# A minibinder series against Bacteroidota arsenate reductase

Target, arsenate reductase from Bacteroidota: MNLFYYLDSCDTCKRIMKFLNLPDSVNLREIKSDPVSEKELEKLKELAGSYEALFSKRARLYKERNLKEVNLQEADYKDLLLEHYTFLKRPVLVYKDEIYIGNSKKTTEAASLALRQGL

Starting minibinder, 67 residues: KITLTREQTIDLLFLLMAIMEDYGDKLSKKTRAVINESLNAILKGLAENKGNIVIIDMSKAIEAANQ

The two are predicted to dock like this:
Amino acid sequence: MNLFYYLDSCDTCKRIMKFLNLPDSVNLREIKSDPVSEKELEKLKELAGSYEALFSKRARLYKERNLKEVNLQEADYKDLLLEHYTFLKRPVLVYKDEIYIGNSKKTTEAASLALRQGL
Amino acid sequence: KITLTREQTIDLLFLLMAIMEDYGDKLSKKTRAVINESLNAILKGLAENKGNIVIIDMSKAIEAANQ
């Protein structure tokens, strides 16, 4: 399944979506209105290699709870990701069993290349 | 209109997006408008120009700067 996970209130996500010019075969998933289930998160973790790779330290709750002061483990990252949509790094593209996580230039250009080659 | 290489245009795109992400709430309305119009112009330029030369129409960003 080809999915683009984003947040509708995230201007960066929407700009990356425009930059990528996603083909119709990629389904859009807005993560506030339709949060990632535990089963979906396990699949994302398998592709990413860890729950930490999916986890956003930029989330407001990360700062509010002083989570920087805690030695978070994989089980903690999983629990937090299921608790609130803001902990998921965004955007996330799953395309042809590859995962592209975040808003960096390097990652976004890699996603762009994969999308062009898969058309 | 300005002319950049494709690599320069993409670098500028991600720089401006990072500024808005990290500092957007601390910027004036005018500065946010200028950056937003610049981002729109950059994305349009990338869509309309497929080679290594990207022509970017900054007129709306300049208009926002003069508000």

The site comprised two helical stretches of the target, one carrying T12, R15, I16, K18 and F19 and the other K105, T108 and E109, together with loop residues R58, N103 and S104. The binder met this partly hydrophobic, positively charged surface with its helices 1 and 2.

None of these binders was made or assayed; all structures and effects on binding are predictions. Each variant was built on and compared with the baseline, the best design up to that point. Edited positions always belong to the binder.

## 1. Position 10

The first edit was I to N at position 10, where the helix 1 isoleucine had rested against target F19 and K105. The modelled interface was essentially unchanged, and I10 stayed. N10 still touched F19 and hydrogen-bonded to target E109, which may have offset the lost packing against K105.

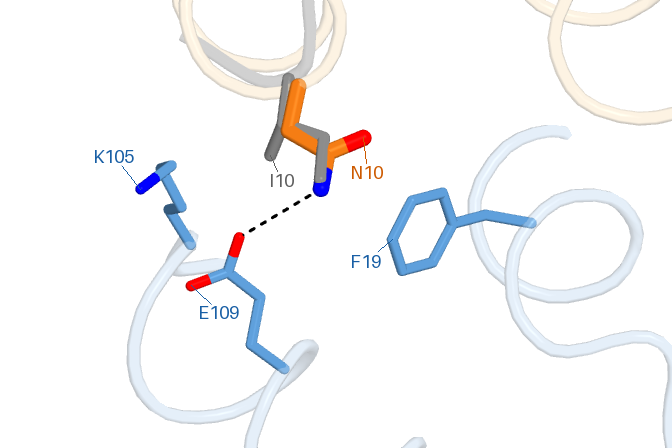
I to N at position 10, with the old side chain in gray, the new one in orange, and target F19, K105 and E109 in blue. Throughout, dashed lines are the polar contacts of just the one model drawn; the description keeps to bonds found in a majority of the models.

## 2. Position 22

D to Q at position 22 replaced a helix 1 aspartate that formed a salt bridge with target R58. The modelled interface deteriorated. Q22 found no lasting partner, suggesting that a neutral amide could not stand in for a negative charge beside this arginine.

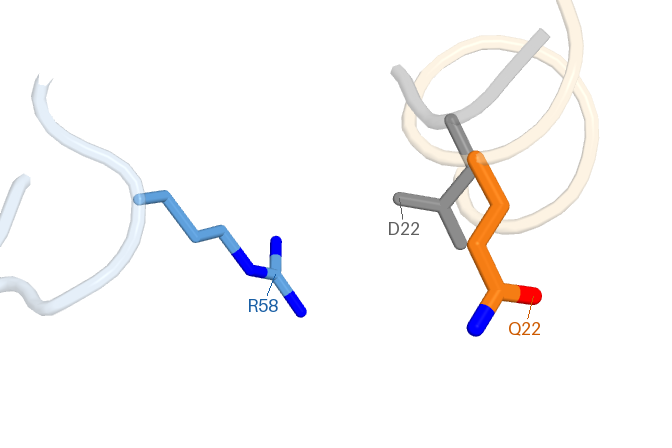
D to Q at position 22, with target R58.

## 3. Position 39

In helix 2, L to R at position 39 exchanged a leucine that lay against target R15. A large deterioration of the modelled interface followed. The binder could not be placed reliably, but repulsion between the two arginines was a plausible cause.

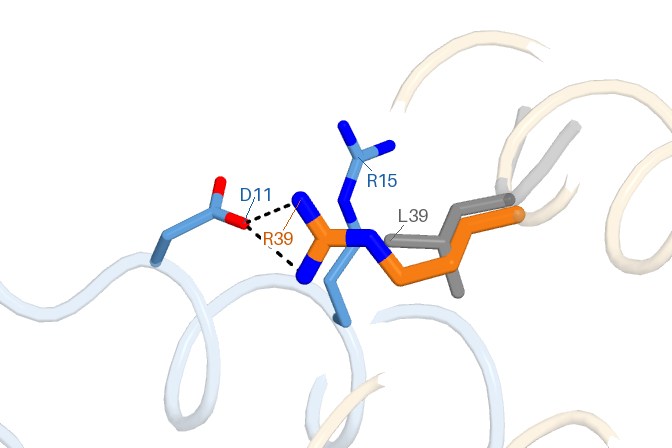
L to R at position 39, with target D11 and R15.

## 4. Positions 13 and 39

This variant combined L to N at position 13, in helix 1, with L to I at position 39. The leucines had touched target F19 and R15, respectively. The modelled interface deteriorated, and the binding geometry became uncertain. Either a polar group beside F19 or altered branching beside R15 could have disturbed the packing.

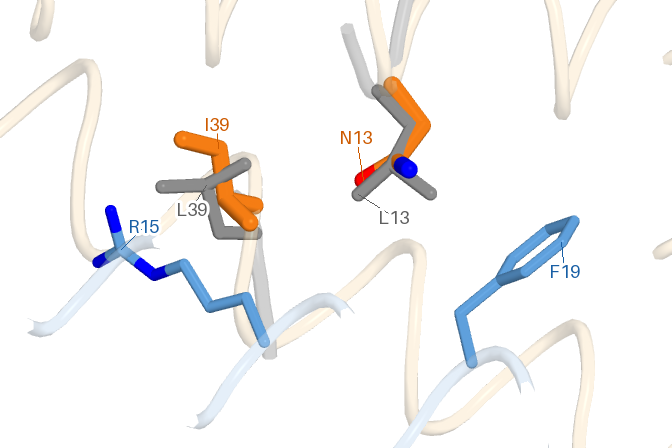
L to N at position 13 and L to I at position 39, with target R15 and F19.

## 5. Position 40

N to D at position 40 altered a helix 2 residue with no persistent target contact. The modelled interface improved, and the variant became the baseline. D40 formed a salt bridge with target R15. Because asparagine and aspartate are similar in size, the added negative charge probably accounted for the gain.

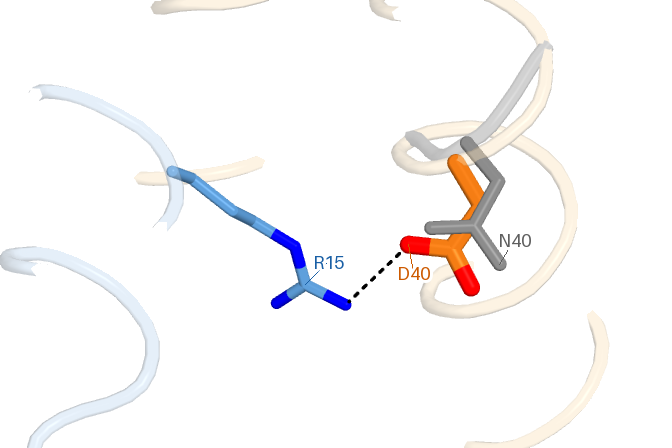
N to D at position 40, with target R15.

## 6. Position 59

S to T at position 59 added a methyl group to a helix 3 serine that did not engage the target. The modelled interface held about level, and S59 was retained. T59 likewise made no stable contact, consistent with its distance from the site.

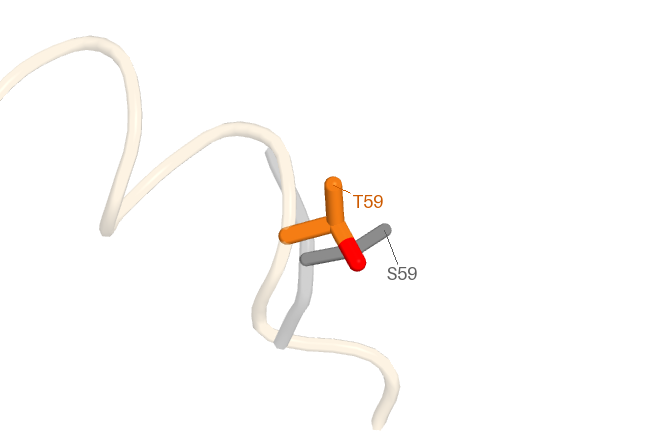
S to T at position 59, with no target residue near enough to show.

## 7. Positions 9 and 50

T to S at position 9, in helix 1, accompanied K to P at position 50, in a loop. Neither original residue had a regular target partner. The pair improved the modelled interface and entered the baseline. The new residues also lacked such partners, so contacts did not explain the result. Proline may have stiffened the loop, but neither edit was examined alone.

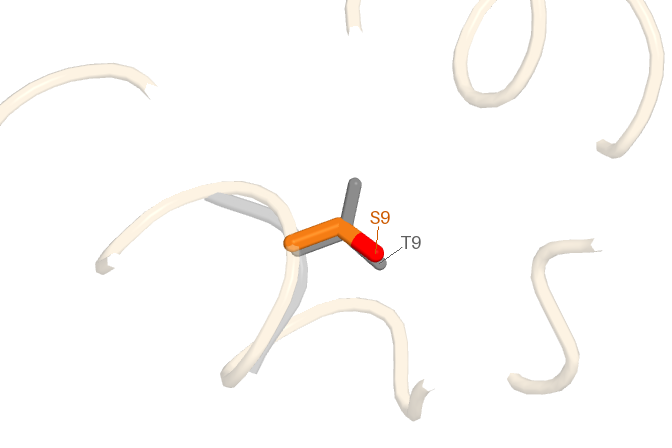
T to S at position 9, with no target residue within drawing range.

## 8. Position 13

L to A at position 13 shortened a side chain that leaned on target F19. The modelled interface deteriorated sharply. A13 no longer maintained that contact, and binder L43 lost its contact with target K18. A methyl group was probably too small to cover the aromatic ring as leucine had.

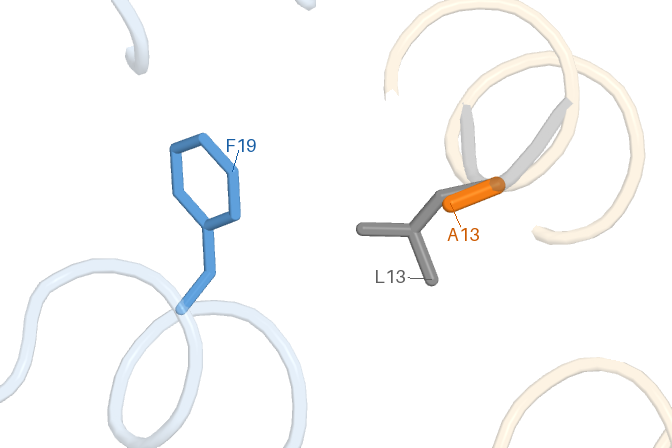
L to A at position 13, with target F19.

## 9. Positions 10 and 43

I to F at position 10 was paired with L to Y at position 43. I10 had touched target F19 and K105, while L43, in helix 2, had met target R15, K18 and F19. The modelled interface deteriorated greatly, with no dependable bound arrangement. One or both new rings may have crowded the space around F19.

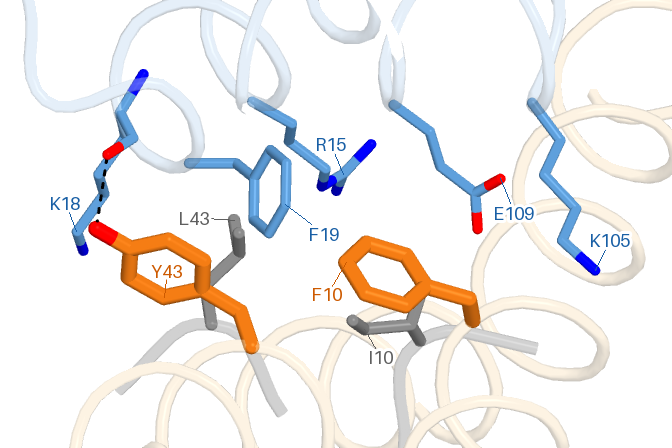
I to F at position 10 and L to Y at position 43, with target R15, K18, F19, K105 and E109.

## 10. Position 40

D to Y at position 40 substituted an aromatic residue for the aspartate paired with target R15. This edit caused the modelled interface to deteriorate. Y40 held no consistent contact, supporting the inference that this position contributed through charge.

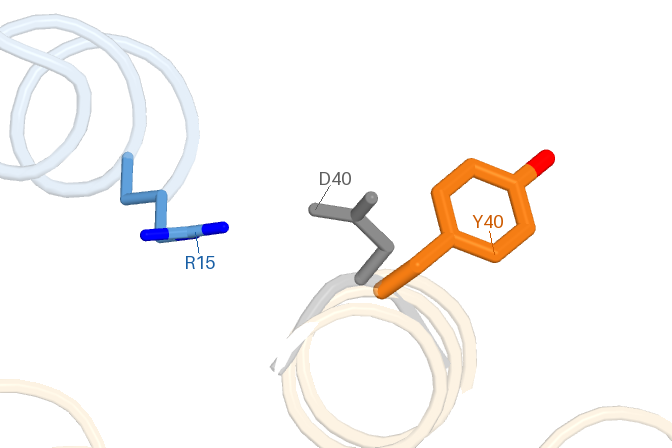
D to Y at position 40, with target R15.

## 11. Positions 10 and 39

I to H at position 10 came with L to W at position 39. The isoleucine had contacted target F19 and K105, and the leucine target R15. Deterioration of the modelled interface was severe.

H10 touched F19 and hydrogen-bonded to target E109, W39 lay against target R15 and K18, and binder F14 reached F19. However, binder L43 parted from R15, and binder L46 from F19. The bulky tryptophan may have displaced helix 2, although a contribution from histidine could not be excluded.

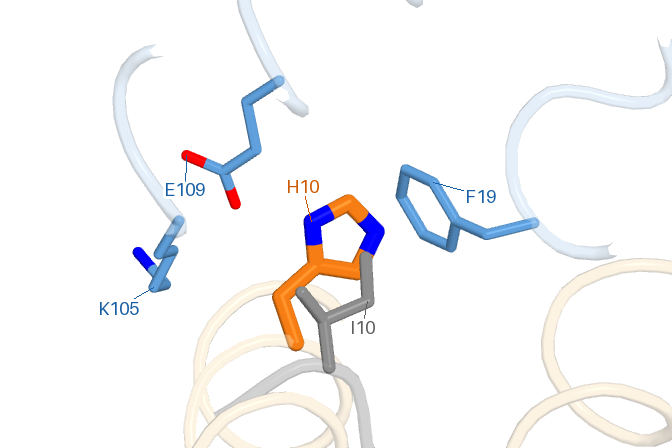
I to H at position 10, with target F19, K105 and E109.

## 12. Position 17

M to Y at position 17 replaced a helix 1 methionine that sat against target R15 in the baseline. The modelled interface deteriorated markedly, leaving the binder's placement unresolved. A rigid ring probably could not fit where the flexible methionine had.

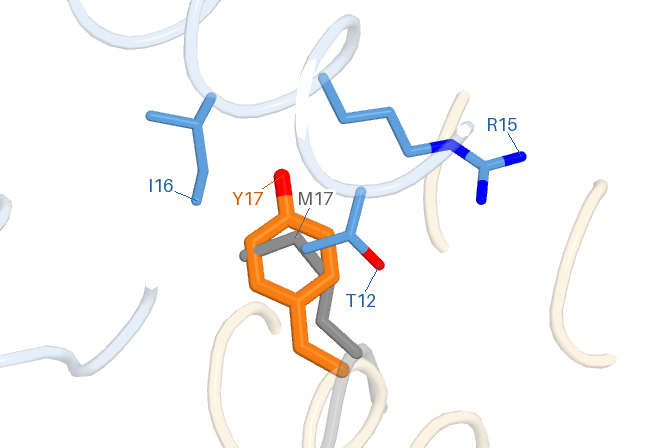
M to Y at position 17, with target T12, R15 and I16.

## 13. Position 36

N to R at position 36 changed a helix 2 residue whose hydrogen bonding to target R15 included a backbone interaction. The result was a deterioration of the modelled interface. R36 only grazed R15, and the lost hydrogen bonds and neighbouring like charges were both likely costs.

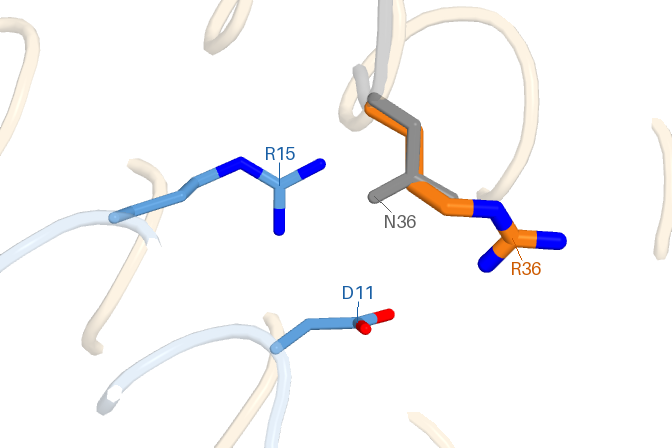
N to R at position 36, with target D11 and R15.

## 14. Positions 14 and 40

F to D at position 14 was combined with D to Q at position 40. F14, in helix 1, had covered target S104, K105 and T108, and D40 had bridged to target R15. The modelled interface deteriorated heavily, and no trustworthy pose emerged. Losing the ring and losing the salt bridge may both have mattered, but their shares could not be separated.

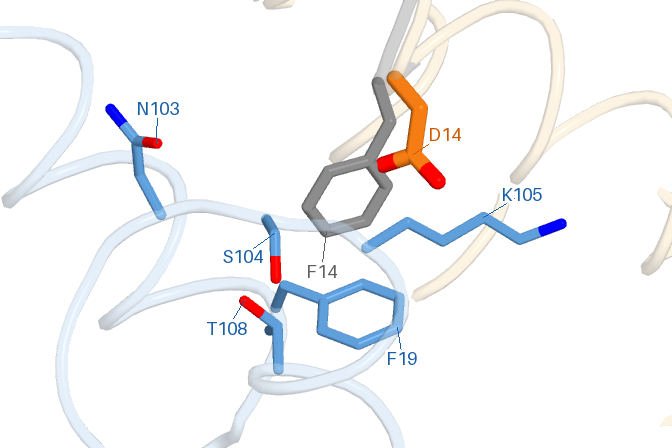
F to D at position 14, laid onto the earlier design's pose, with target F19, N103, S104, K105 and T108.

## 15. Positions 11 and 13

Helix 1 received D to G at position 11 and L to F at position 13. Binder D11 had formed a salt bridge with target K105, and L13 had abutted target F19. With both edits, the modelled interface deteriorated.

G11 scarcely reached K105, whereas F13 contacted target R15 and F19. Binder F14 gained contact with F19 and binder M17 with target T12, while binder E21 exchanged its hydrogen bond to T12 for packing against target R58. The added packing apparently did not make up for the lost polar interactions or for glycine's tendency to loosen helices.

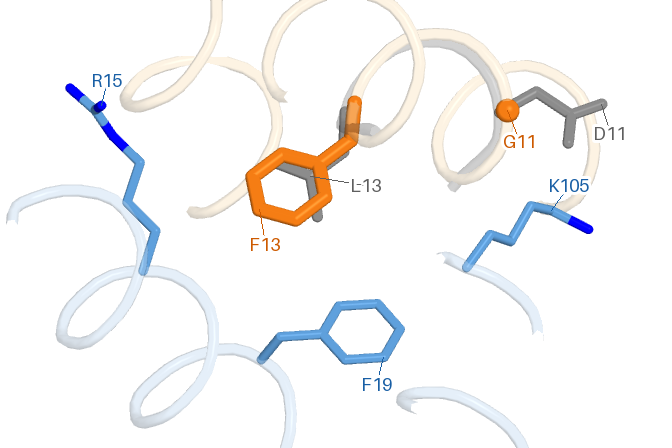
D to G at position 11 and L to F at position 13, with target R15, F19 and K105.

## 16. Position 53

I to E at position 53 introduced an acid on strand 2, where isoleucine had made no sustained target contact. The modelled interface improved, and the edit was carried forward. E53 made none either, leaving the gain unexplained by contacts. A more negative binder might have better complemented the positive site.

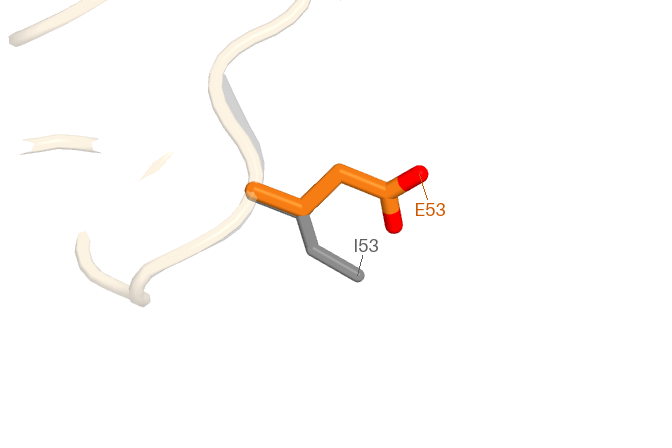
I to E at position 53, with no target residue close enough to appear.

## 17. Positions 10 and 36

I to W at position 10 and N to Y at position 36 replaced, respectively, a residue touching target F19 and K105 and one hydrogen-bonded to target R15. The modelled interface deteriorated steeply, and the complex had no reliable geometry. Excess bulk, lost hydrogen bonding or both could have been responsible.

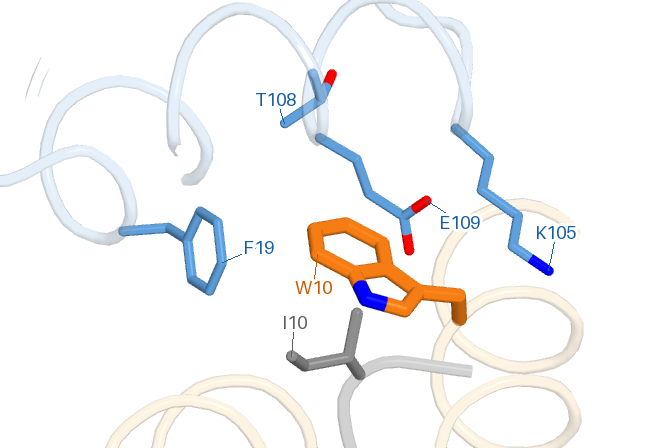
I to W at position 10, with target F19, K105, T108 and E109.

## 18. Position 43

L to W at position 43 enlarged a side chain that met target R15 and F19 in the baseline. Here the modelled interface deteriorated by a wide margin. W43 touched target K18 and F19 but not R15. Binder L46 also lost its packing against F19, and binder E21 against target T12, suggesting that the large ring shifted the binder across the site.

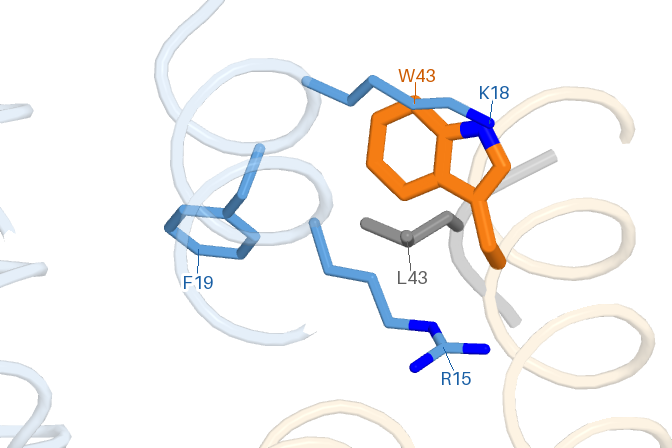
L to W at position 43, with target R15, K18 and F19.

## The final design and the preferences of the site

The best design was variant 16, whose confidently modelled interface was greatly improved over the start. It carried T to S at position 9, N to D at position 40, K to P at position 50 and I to E at position 53.

Final sequence: KITLTREQSIDLLFLLMAIMEDYGDKLSKKTRAVINESLDAILKGLAENPGNEVIIDMSKAIEAANQ

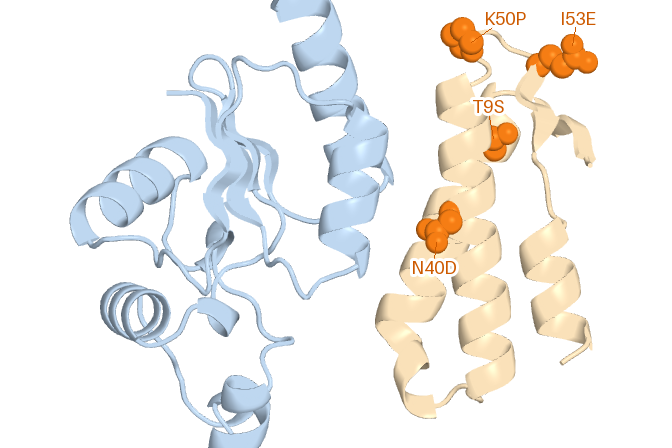
The final complex, with the target in pale blue, the binder in pale orange and the side chains that differ from the start as orange spheres.

The predictions favored medium-sized hydrophobic side chains around target F19, supplied by binder I10, L13, L43 and L46, although position 10 also tolerated asparagine. Binder M17 and L39 extended this packing over target R15. Aromatic binder F14 covered target S104, K105 and T108, but its contribution was never isolated.

Around that core, the predictions favored acids opposite the target's basic residues: binder D22 at R58, D40 at R15 and, less certainly, D11 at K105. Binder E21 also engaged target T12 and R58, and the small amide of binder N36 suited hydrogen bonding to R15.

The predictions disfavored removing the charge at position 22 or 40, placing arginine beside target R15 at position 36 or 39, shrinking position 13 to alanine, and putting large aromatic rings at position 17 or 43.